# Fitting a helical minibinder to a bacterial ferredoxin

How does a small protein grip a surface that is both greasy and acidic? This site on a bacterial ferredoxin mixes nonpolar side chains, exposed backbone and carboxylates. Covering the nonpolar groups is favorable, but any polar group buried along with them needs a partner to replace the water it loses.

The ferredoxin target: MTHVVTDNCIKCKYTDCVEVCPVDCFHEGPNFLAIDPAECIDCTLCVEVCPAHAIFEEDELPPDQGHFLAINADLASRWPVLDHILDAPPDADDWNGIANKLEYLDRGEAEHAAPADAKPHDITMKQS

The starting 64-residue minibinder: NLEYIFKIYYKIIKITVIIFKKRGNKLAARIFKILAENLKKSKSDKIRLNYIKVYKRLLKRFLQ

Backbone model:
Amino acid sequence: MTHVVTDNCIKCKYTDCVEVCPVDCFHEGPNFLAIDPAECIDCTLCVEVCPAHAIFEEDELPPDQGHFLAINADLASRWPVLDHILDAPPDADDWNGIANKLEYLDRGEAEHAAPADAKPHDITMKQS
Amino acid sequence: NLEYIFKIYYKIIKITVIIFKKRGNKLAARIFKILAENLKKSKSDKIRLNYIKVYKRLLKRFLQ
């Protein structure tokens, strides 16, 4: 059993859920968060803290959100773990509550991952 | 003794539920109730310690 990040998270990405996850199962994309279903322990804390109300227990997924289960599993397999809260995008509140945002989902890598123009030695020298 | 610490924090969180119920903050009370139940049922010391960290963050957030 797992939890699923759904449509309303797209372009909101508040990240409150990351702060409460005891197993760090959230993976970060540019405008979305994905839960790794293999890592989730079903504690339900993320459901309660999400300002966008975008996270559901798998068995309680709304009928029109079922496709996000596979999307979460796929994106979590490709995206890096996020283990700390971030500032939401400046326009997150404008997107909160807007339906049918799947076409806006950015399936690439988050911007604070190694930039395309970053030098390999700089990244190695600056590891945190 | 970690088990002693976990027992103490379980009691503290349960008291926190009561406090937020008395303040009329039903959301905070529900969140802390879920947190206490997860702390109690967990079989992992690492995960329990993480729940205590989560408790401290949430408490700071809701006392604003």

The target presents Asp16, Glu19, Val20, Leu45, Glu48 and Val49 on helices, and Cys21, Pro22, Val23, Ile41, Cys43 and Thr44 on loops. The binder faces them with its second and third helices. Every structure here is computed, and every effect on binding is a judgment drawn from a predicted interface, with nothing measured.

All mutations are in the binder. Each mutant is built on and compared with the template, the best design so far.

## 1. Asn38Met and Val54Lys

Q: Asn38, on helix 2, rests against the target's Cys43 and hydrogen-bonds to its backbone. Val54, on helix 3, packs against the target's Val20. What happens with Asn38Met and Val54Lys?

A: The mutant ranks far worse, with no reliable binding pose. Methionine cannot replace the amide's hydrogen bond, and lysine brings charge to a nonpolar contact. Either could be responsible.

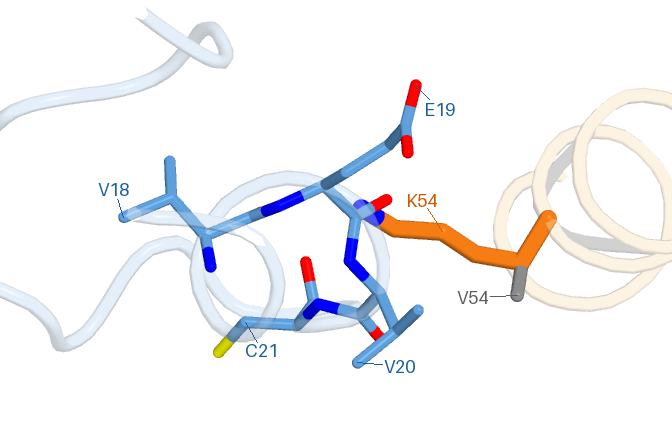
Val54Lys overlaid on the template's pose near target Glu19 and Val20, with the old side chain gray, the new one orange and target residues blue. These views use one predicted model apiece and draw its polar contacts as dashes; only those that persist from model to model count as bonds in the text.

## 2. Asn38Met and Arg57Lys

Q: Arg57, on helix 3, lies against the target's Glu19 and hydrogen-bonds to its backbone. How does Arg57Lys fare alongside Asn38Met, at the Cys43 contact?

A: A large loss is predicted, and the binder's placement becomes uncertain. Lysine preserves the positive charge, so suspicion leans toward the missing Asn38 amide.

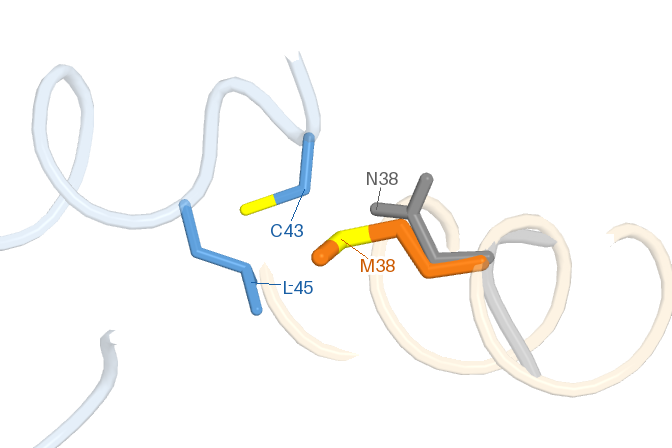
Asn38Met overlaid on the template's pose beside target Cys43 and Leu45.

## 3. Leu35Pro and Ile47Met

Q: Leu35, on helix 2, covers the target's Leu45, while Ile47, on helix 3, meets its Val23 and Ile41. What do Leu35Pro and Ile47Met do?

A: The pair is predicted to destabilize the complex severely, leaving no trustworthy pose. Proline lacks the backbone NH that a helix needs and probably distorts helix 2. Methionine's share is unknown.

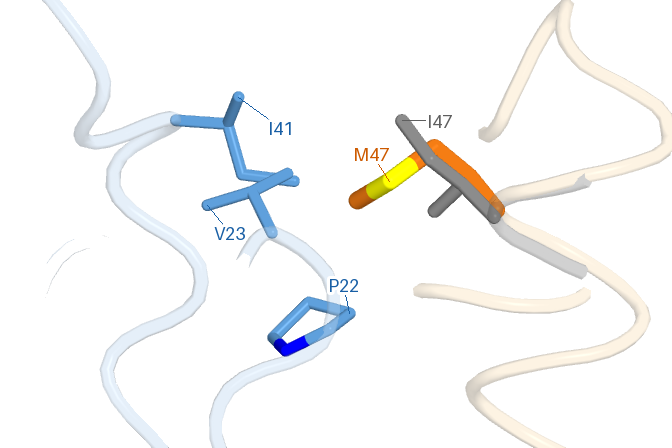
Ile47Met overlaid on the template's pose near target Pro22, Val23 and Ile41.

## 4. Ile34His and Asn38Met

Q: Ile34, on helix 2, packs against the target's Leu45 and Glu48, one turn from the Asn38 contact with Cys43. What follows from Ile34His with Asn38Met?

A: This mutant ranks much worse and finds no convincing position. A polar ring may cover the target's Leu45 poorly, and the side chain that bonded to Cys43 is again missing.

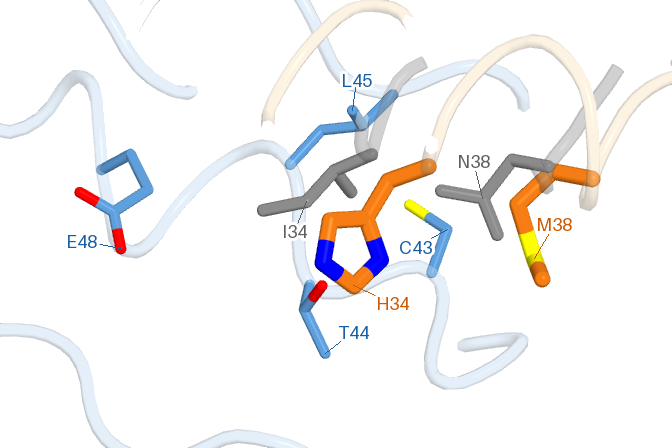
Ile34His and Asn38Met with target Cys43, Thr44, Leu45 and Glu48.

## 5. Ile47Ala and Arg61Met

Q: At opposite ends of helix 3, Ile47 touches the target's Val23 and Ile41, and Arg61 forms a salt bridge with its Asp16. What about Ile47Ala with Arg61Met?

A: The predicted loss is large, with no dependable pose. Alanine offers less nonpolar surface and methionine has no charge, so both ends of the helix may loosen.

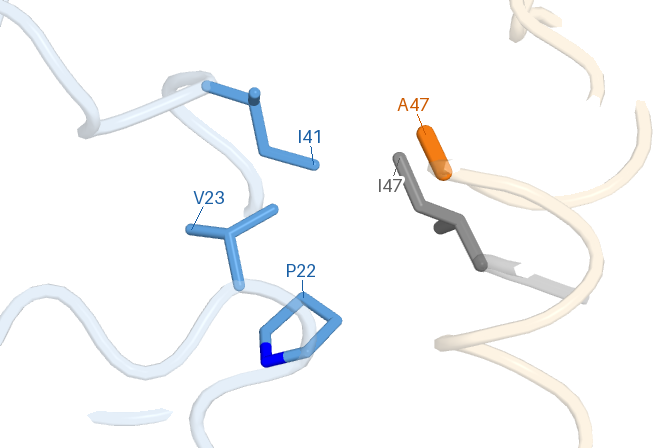
Ile47Ala with target Pro22, Val23 and Ile41.

## 6. Asn38Val and Arg61Val

Q: Asn38 bonds to the target's Cys43 backbone, and Arg61 pairs with its Asp16. How does the complex respond to Asn38Val and Arg61Val?

A: It is predicted to be strongly destabilized, and no clear arrangement emerges. Valine can supply neither polar interaction and is a mediocre helix former, all of which may contribute.

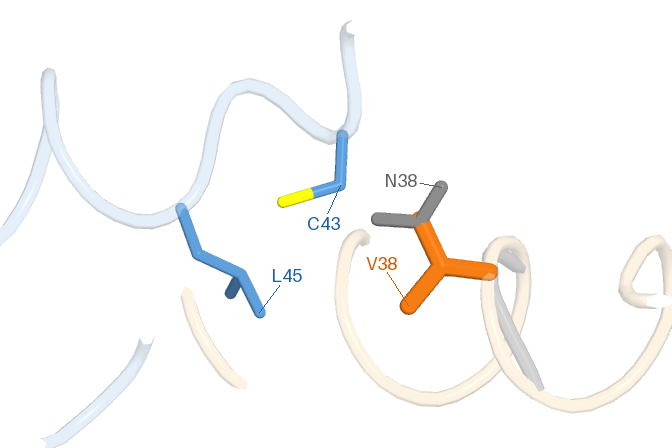
Asn38Val overlaid on the template's pose beside target Cys43 and Leu45.

## 7. Asn50Tyr and Arg57Glu

Q: Asn50, on helix 3, touches the target's Pro22 and hydrogen-bonds to its backbone, as Arg57 does with Glu19. Where do Asn50Tyr and Arg57Glu lead?

A: They lead to a large predicted loss and an unresolved pose. Glutamate likely repels the target's Glu19, and tyrosine may be too bulky beside Pro22.

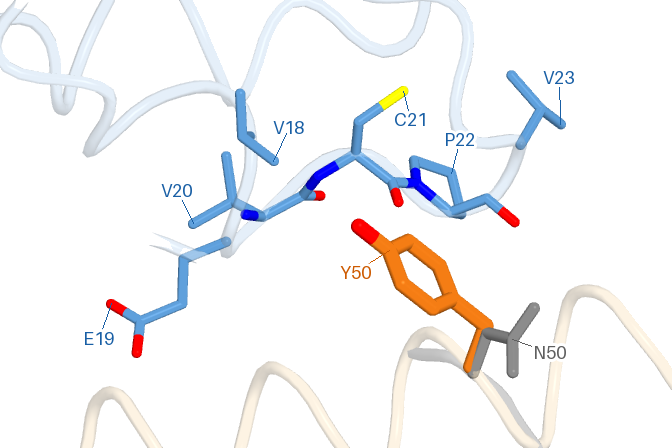
Asn50Tyr overlaid on the template's pose along target Val18 through Val23.

## 8. Asn50Val and Arg57Pro

Q: Take the same contacts, with the target's Pro22 and Glu19. What changes with Asn50Val and Arg57Pro?

A: The mutant ranks far below the template and has no credible pose. Proline removes a positive charge and probably kinks helix 3, so we learn little about valine.

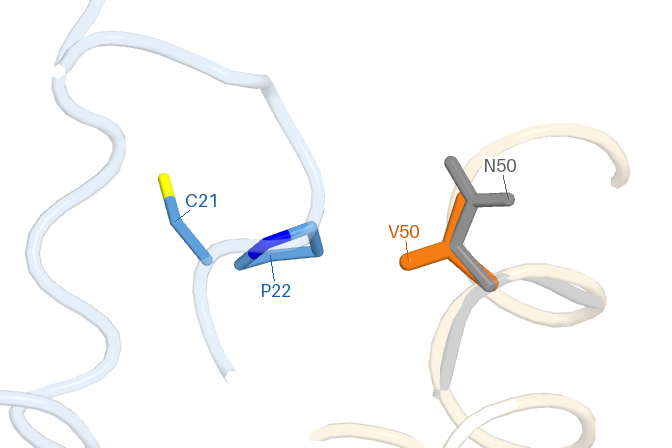
Asn50Val overlaid on the template's pose beside target Cys21 and Pro22.

## 9. Ile34Leu and Tyr51Glu

Q: Ile34 lies on the target's Leu45 and Glu48, and Tyr51, on helix 3, spans its Pro22 and Leu45. What is the effect of Ile34Leu with Tyr51Glu?

A: A steep loss is predicted, and the binder cannot be placed with confidence. Leucine is a conservative swap. Glutamate is the likelier cause, since it trades an aromatic ring for a carboxylate on a greasy patch.

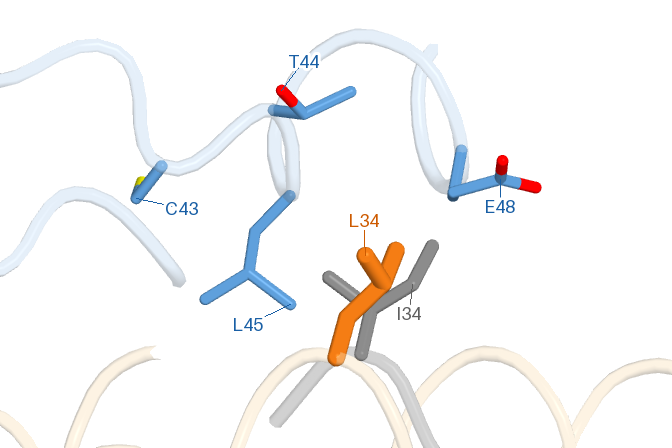
Ile34Leu with target Cys43, Thr44, Leu45 and Glu48.

## 10. Ile31Leu, Leu49Phe and Val54Gly

Q: Ile31, on helix 2, touches the target's Glu48. On helix 3, Leu49 has no lasting target contact and Val54 meets the target's Val20. What comes of Ile31Leu, Leu49Phe and Val54Gly?

A: The mutant ranks worse, and its pose shifts. Leu31 reaches the target's Leu45, Glu48 and Val49, Phe49 makes no steady contact, and Gly54 only grazes Pro22.

Binder Asn50 slides from the target's Pro22 to Val23, giving up its hydrogen bond, and Ile47 leaves Val23. Binder Tyr51 now packs on the target's Ile41 and bonds to its backbone. Losing the Val54 side chain plausibly lets helix 3 slip.

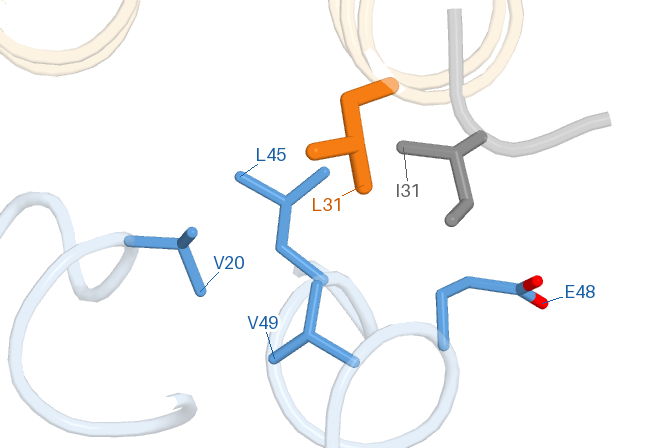
Ile31Leu with target Val20, Leu45, Glu48 and Val49.

## 11. Tyr51Phe and Arg57Lys

Q: Tyr51 covers the target's Pro22 and Leu45, and Arg57 bonds to its Glu19 backbone. What do Tyr51Phe and Arg57Lys bring?

A: They bring a predicted gain, and this mutant becomes the template. Phe51 keeps Pro22 and Leu45 and adds the target's Ile41 and Cys43, while Lys57 just brushes Glu19. Without a hydroxyl to bury, the ring may settle better into the nonpolar patch, though the mutations are not separated. Arg57Lys is evidently tolerable here, which strengthens the case against Asn38Met in mutant 2.

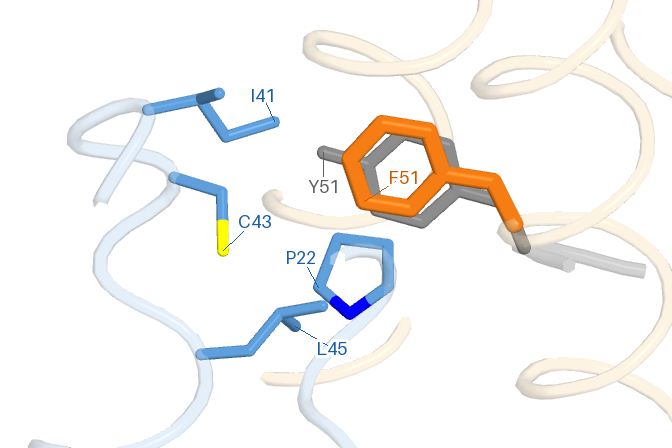
Tyr51Phe with target Pro22, Ile41, Cys43 and Leu45.

## 12. Ile31Leu and Asn50Leu

Q: In this template, Ile31 touches the target's Val49, and Asn50 still packs on Pro22 and bonds to its backbone. How do Ile31Leu and Asn50Leu compare?

A: The pair is predicted to stabilize the complex, and both are carried forward. Leu31 contacts the target's Glu48 and Val49, and Leu50 packs on Pro22 without the hydrogen bond. Binder Val54 also gains Pro22, and Lys57 bonds to the Glu19 backbone. Meanwhile, binder Arg30 stops packing on Glu48, and Ile47 loses Val23 and Ile41.

Leucine favors helices and suits proline's nonpolar ring, which may outweigh the lost bond. Either mutation could supply the gain.

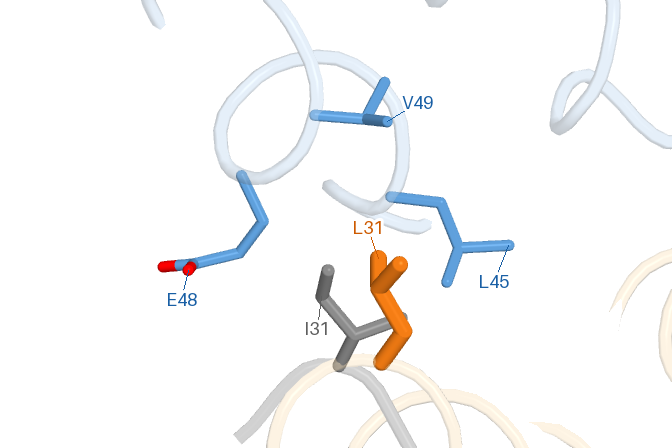
Ile31Leu with target Leu45, Glu48 and Val49.

## 13. Ile15Glu, Ile34Leu and Lys56Tyr

Q: Ile15, on helix 1, and Lys56, on helix 3, make no steady target contact, while Ile34 lies on the target's Leu45 and Glu48. What results from Ile15Glu, Ile34Leu and Lys56Tyr?

A: The mutant ranks better and takes over as the template. Leu34 keeps the target's Leu45 and exchanges Glu48 for Thr44, while binder Lys57 loses its backbone hydrogen bond. Leucine may fit this spot better, but the contacts cannot tell us what Glu15 and Tyr56 add, since neither engages the target. Leu34's presence here also points to Tyr51Glu as the trouble in mutant 9.

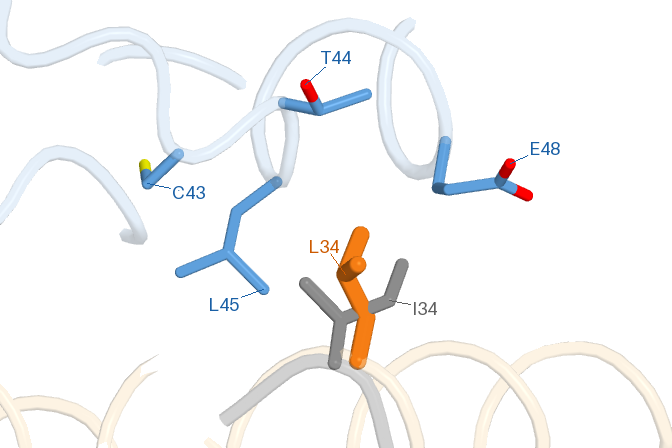
Ile34Leu with target Cys43, Thr44, Leu45 and Glu48.

## 14. Leu31Ala and Leu35Ala

Q: Leu31 rests on the target's Glu48 and Val49, and Leu35 on its Leu45. What happens with Leu31Ala and Leu35Ala?

A: The ranking is far worse, and no firm pose remains. Alanine suits helices well, so the likely cost is the nonpolar bulk removed from the binding face.

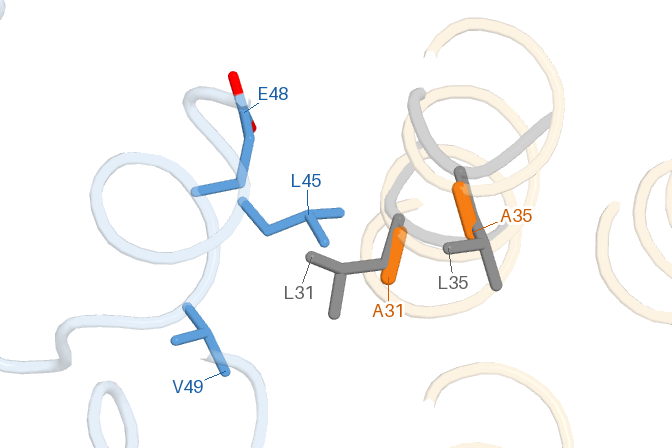
Leu31Ala and Leu35Ala overlaid on the template's pose near target Leu45, Glu48 and Val49.

## 15. Leu34Ala and Leu35Arg

Q: Leu34 and Leu35 both cover the target's Leu45, and Leu34 also meets Thr44. How do Leu34Ala and Leu35Arg fare?

A: They are predicted to destabilize the complex greatly, leaving its geometry uncertain. Alanine probably uncovers Leu45 while arginine sets a charge beside it. Even on an acidic target, a positive charge needs the right location.

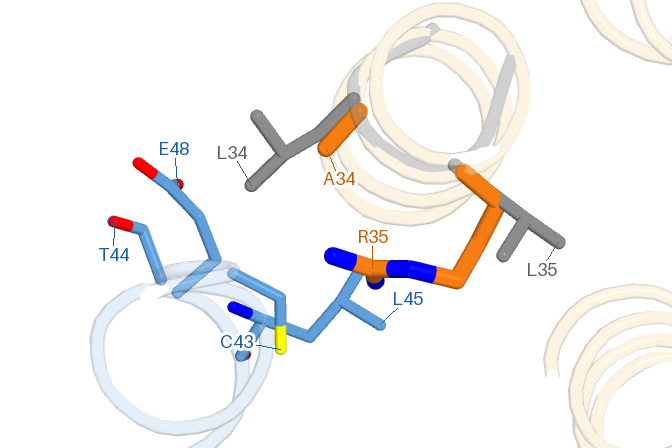
Leu34Ala and Leu35Arg overlaid on the template's pose near target Cys43, Thr44, Leu45 and Glu48.

## 16. Leu50Met and Arg61Lys

Q: Leu50 packs on the target's Pro22. Arg61 now lies against the target's Asp16 and forms salt bridges with Asp16 and Glu19. What do Leu50Met and Arg61Lys do?

A: The result is a large predicted loss. Met50 still touches Pro22, but Lys61 hardly reaches Asp16, the salt bridges are gone, and binder Leu35 loses the target's Leu45. Arginine's longer, forked side chain can probably span carboxylates that lysine cannot, although methionine may share the blame.

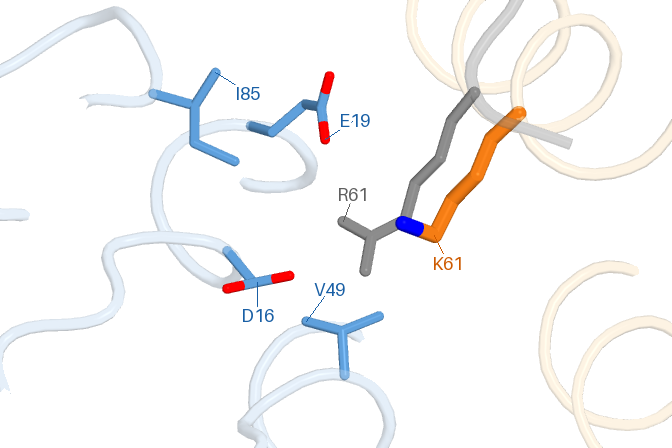
Arg61Lys with target Asp16, Glu19, Val49 and Ile85.

## 17. Val54Ser and Lys57Asn

Q: Val54 packs on the target's Val20 and Pro22, and Lys57 lies along its Glu19. What follows from Val54Ser and Lys57Asn?

A: The mutant ranks much worse, with no reliable docking. Serine is small and polar for this greasy spot, and asparagine lacks lysine's reach and charge. Either may loosen helix 3.

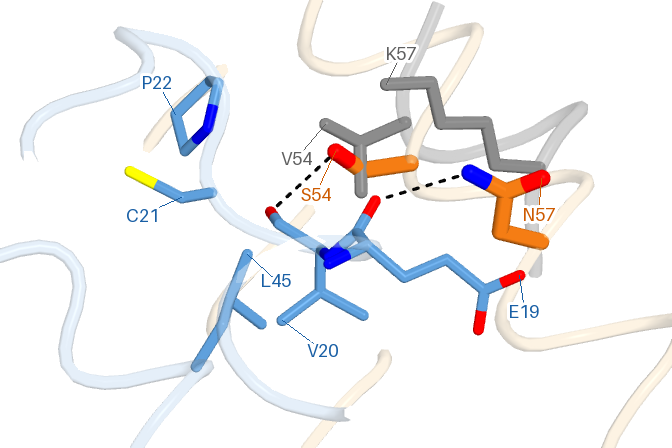
Val54Ser and Lys57Asn with target Glu19, Val20, Cys21, Pro22 and Leu45.

## What this target wants

Mutant 13 is the best design overall, ranking far better than the start with a confidently predicted interface. It carries Ile15Glu, Ile31Leu, Ile34Leu, Asn50Leu, Tyr51Phe, Lys56Tyr and Arg57Lys.

Its sequence: NLEYIFKIYYKIIKETVIIFKKRGNKLAARLFKLLAENLKKSKSDKIRLLFIKVYYKLLKRFLQ

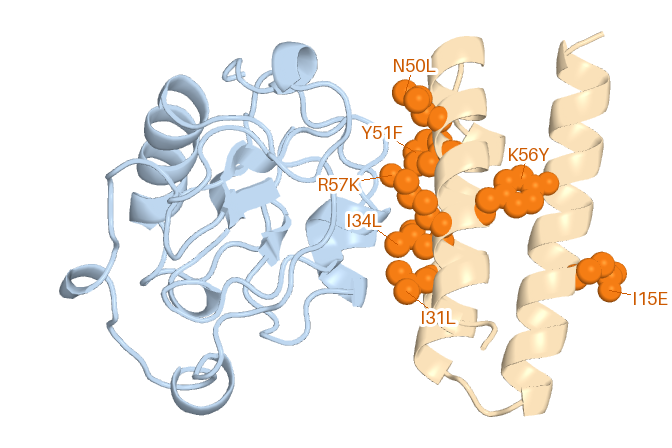
The final complex, with the target pale blue, the binder pale orange and side chains that differ from the start as orange spheres.

The predictions favor a nonpolar center with polar contacts around it, though mutations always come in groups and each position's role is inferred. On binder helix 2, Leu31, Leu34 and Leu35 cover the target's Thr44, Leu45, Glu48 and Val49. On helix 3, Phe51 sits among the target's Pro22, Ile41, Cys43 and Leu45, supported by Ile47 on Ile41, Leu50 on Pro22, and Val54 on Val20 and Pro22.

Around this center, the predictions favor keeping binder Asn38 for the target's Cys43 backbone and Arg61 for Asp16 and Glu19, since every mutant replacing either ranks far worse. Binder Lys57 supplies a long, positive side chain beside Glu19. Binder Arg30 forms a salt bridge with Glu48, though it is never varied.

The same predictions argue against proline in either binding helix, charge at binder positions 35, 51 or 54, an acid at 57, and shrinking the nonpolar side chains that cover the target's greasy patch.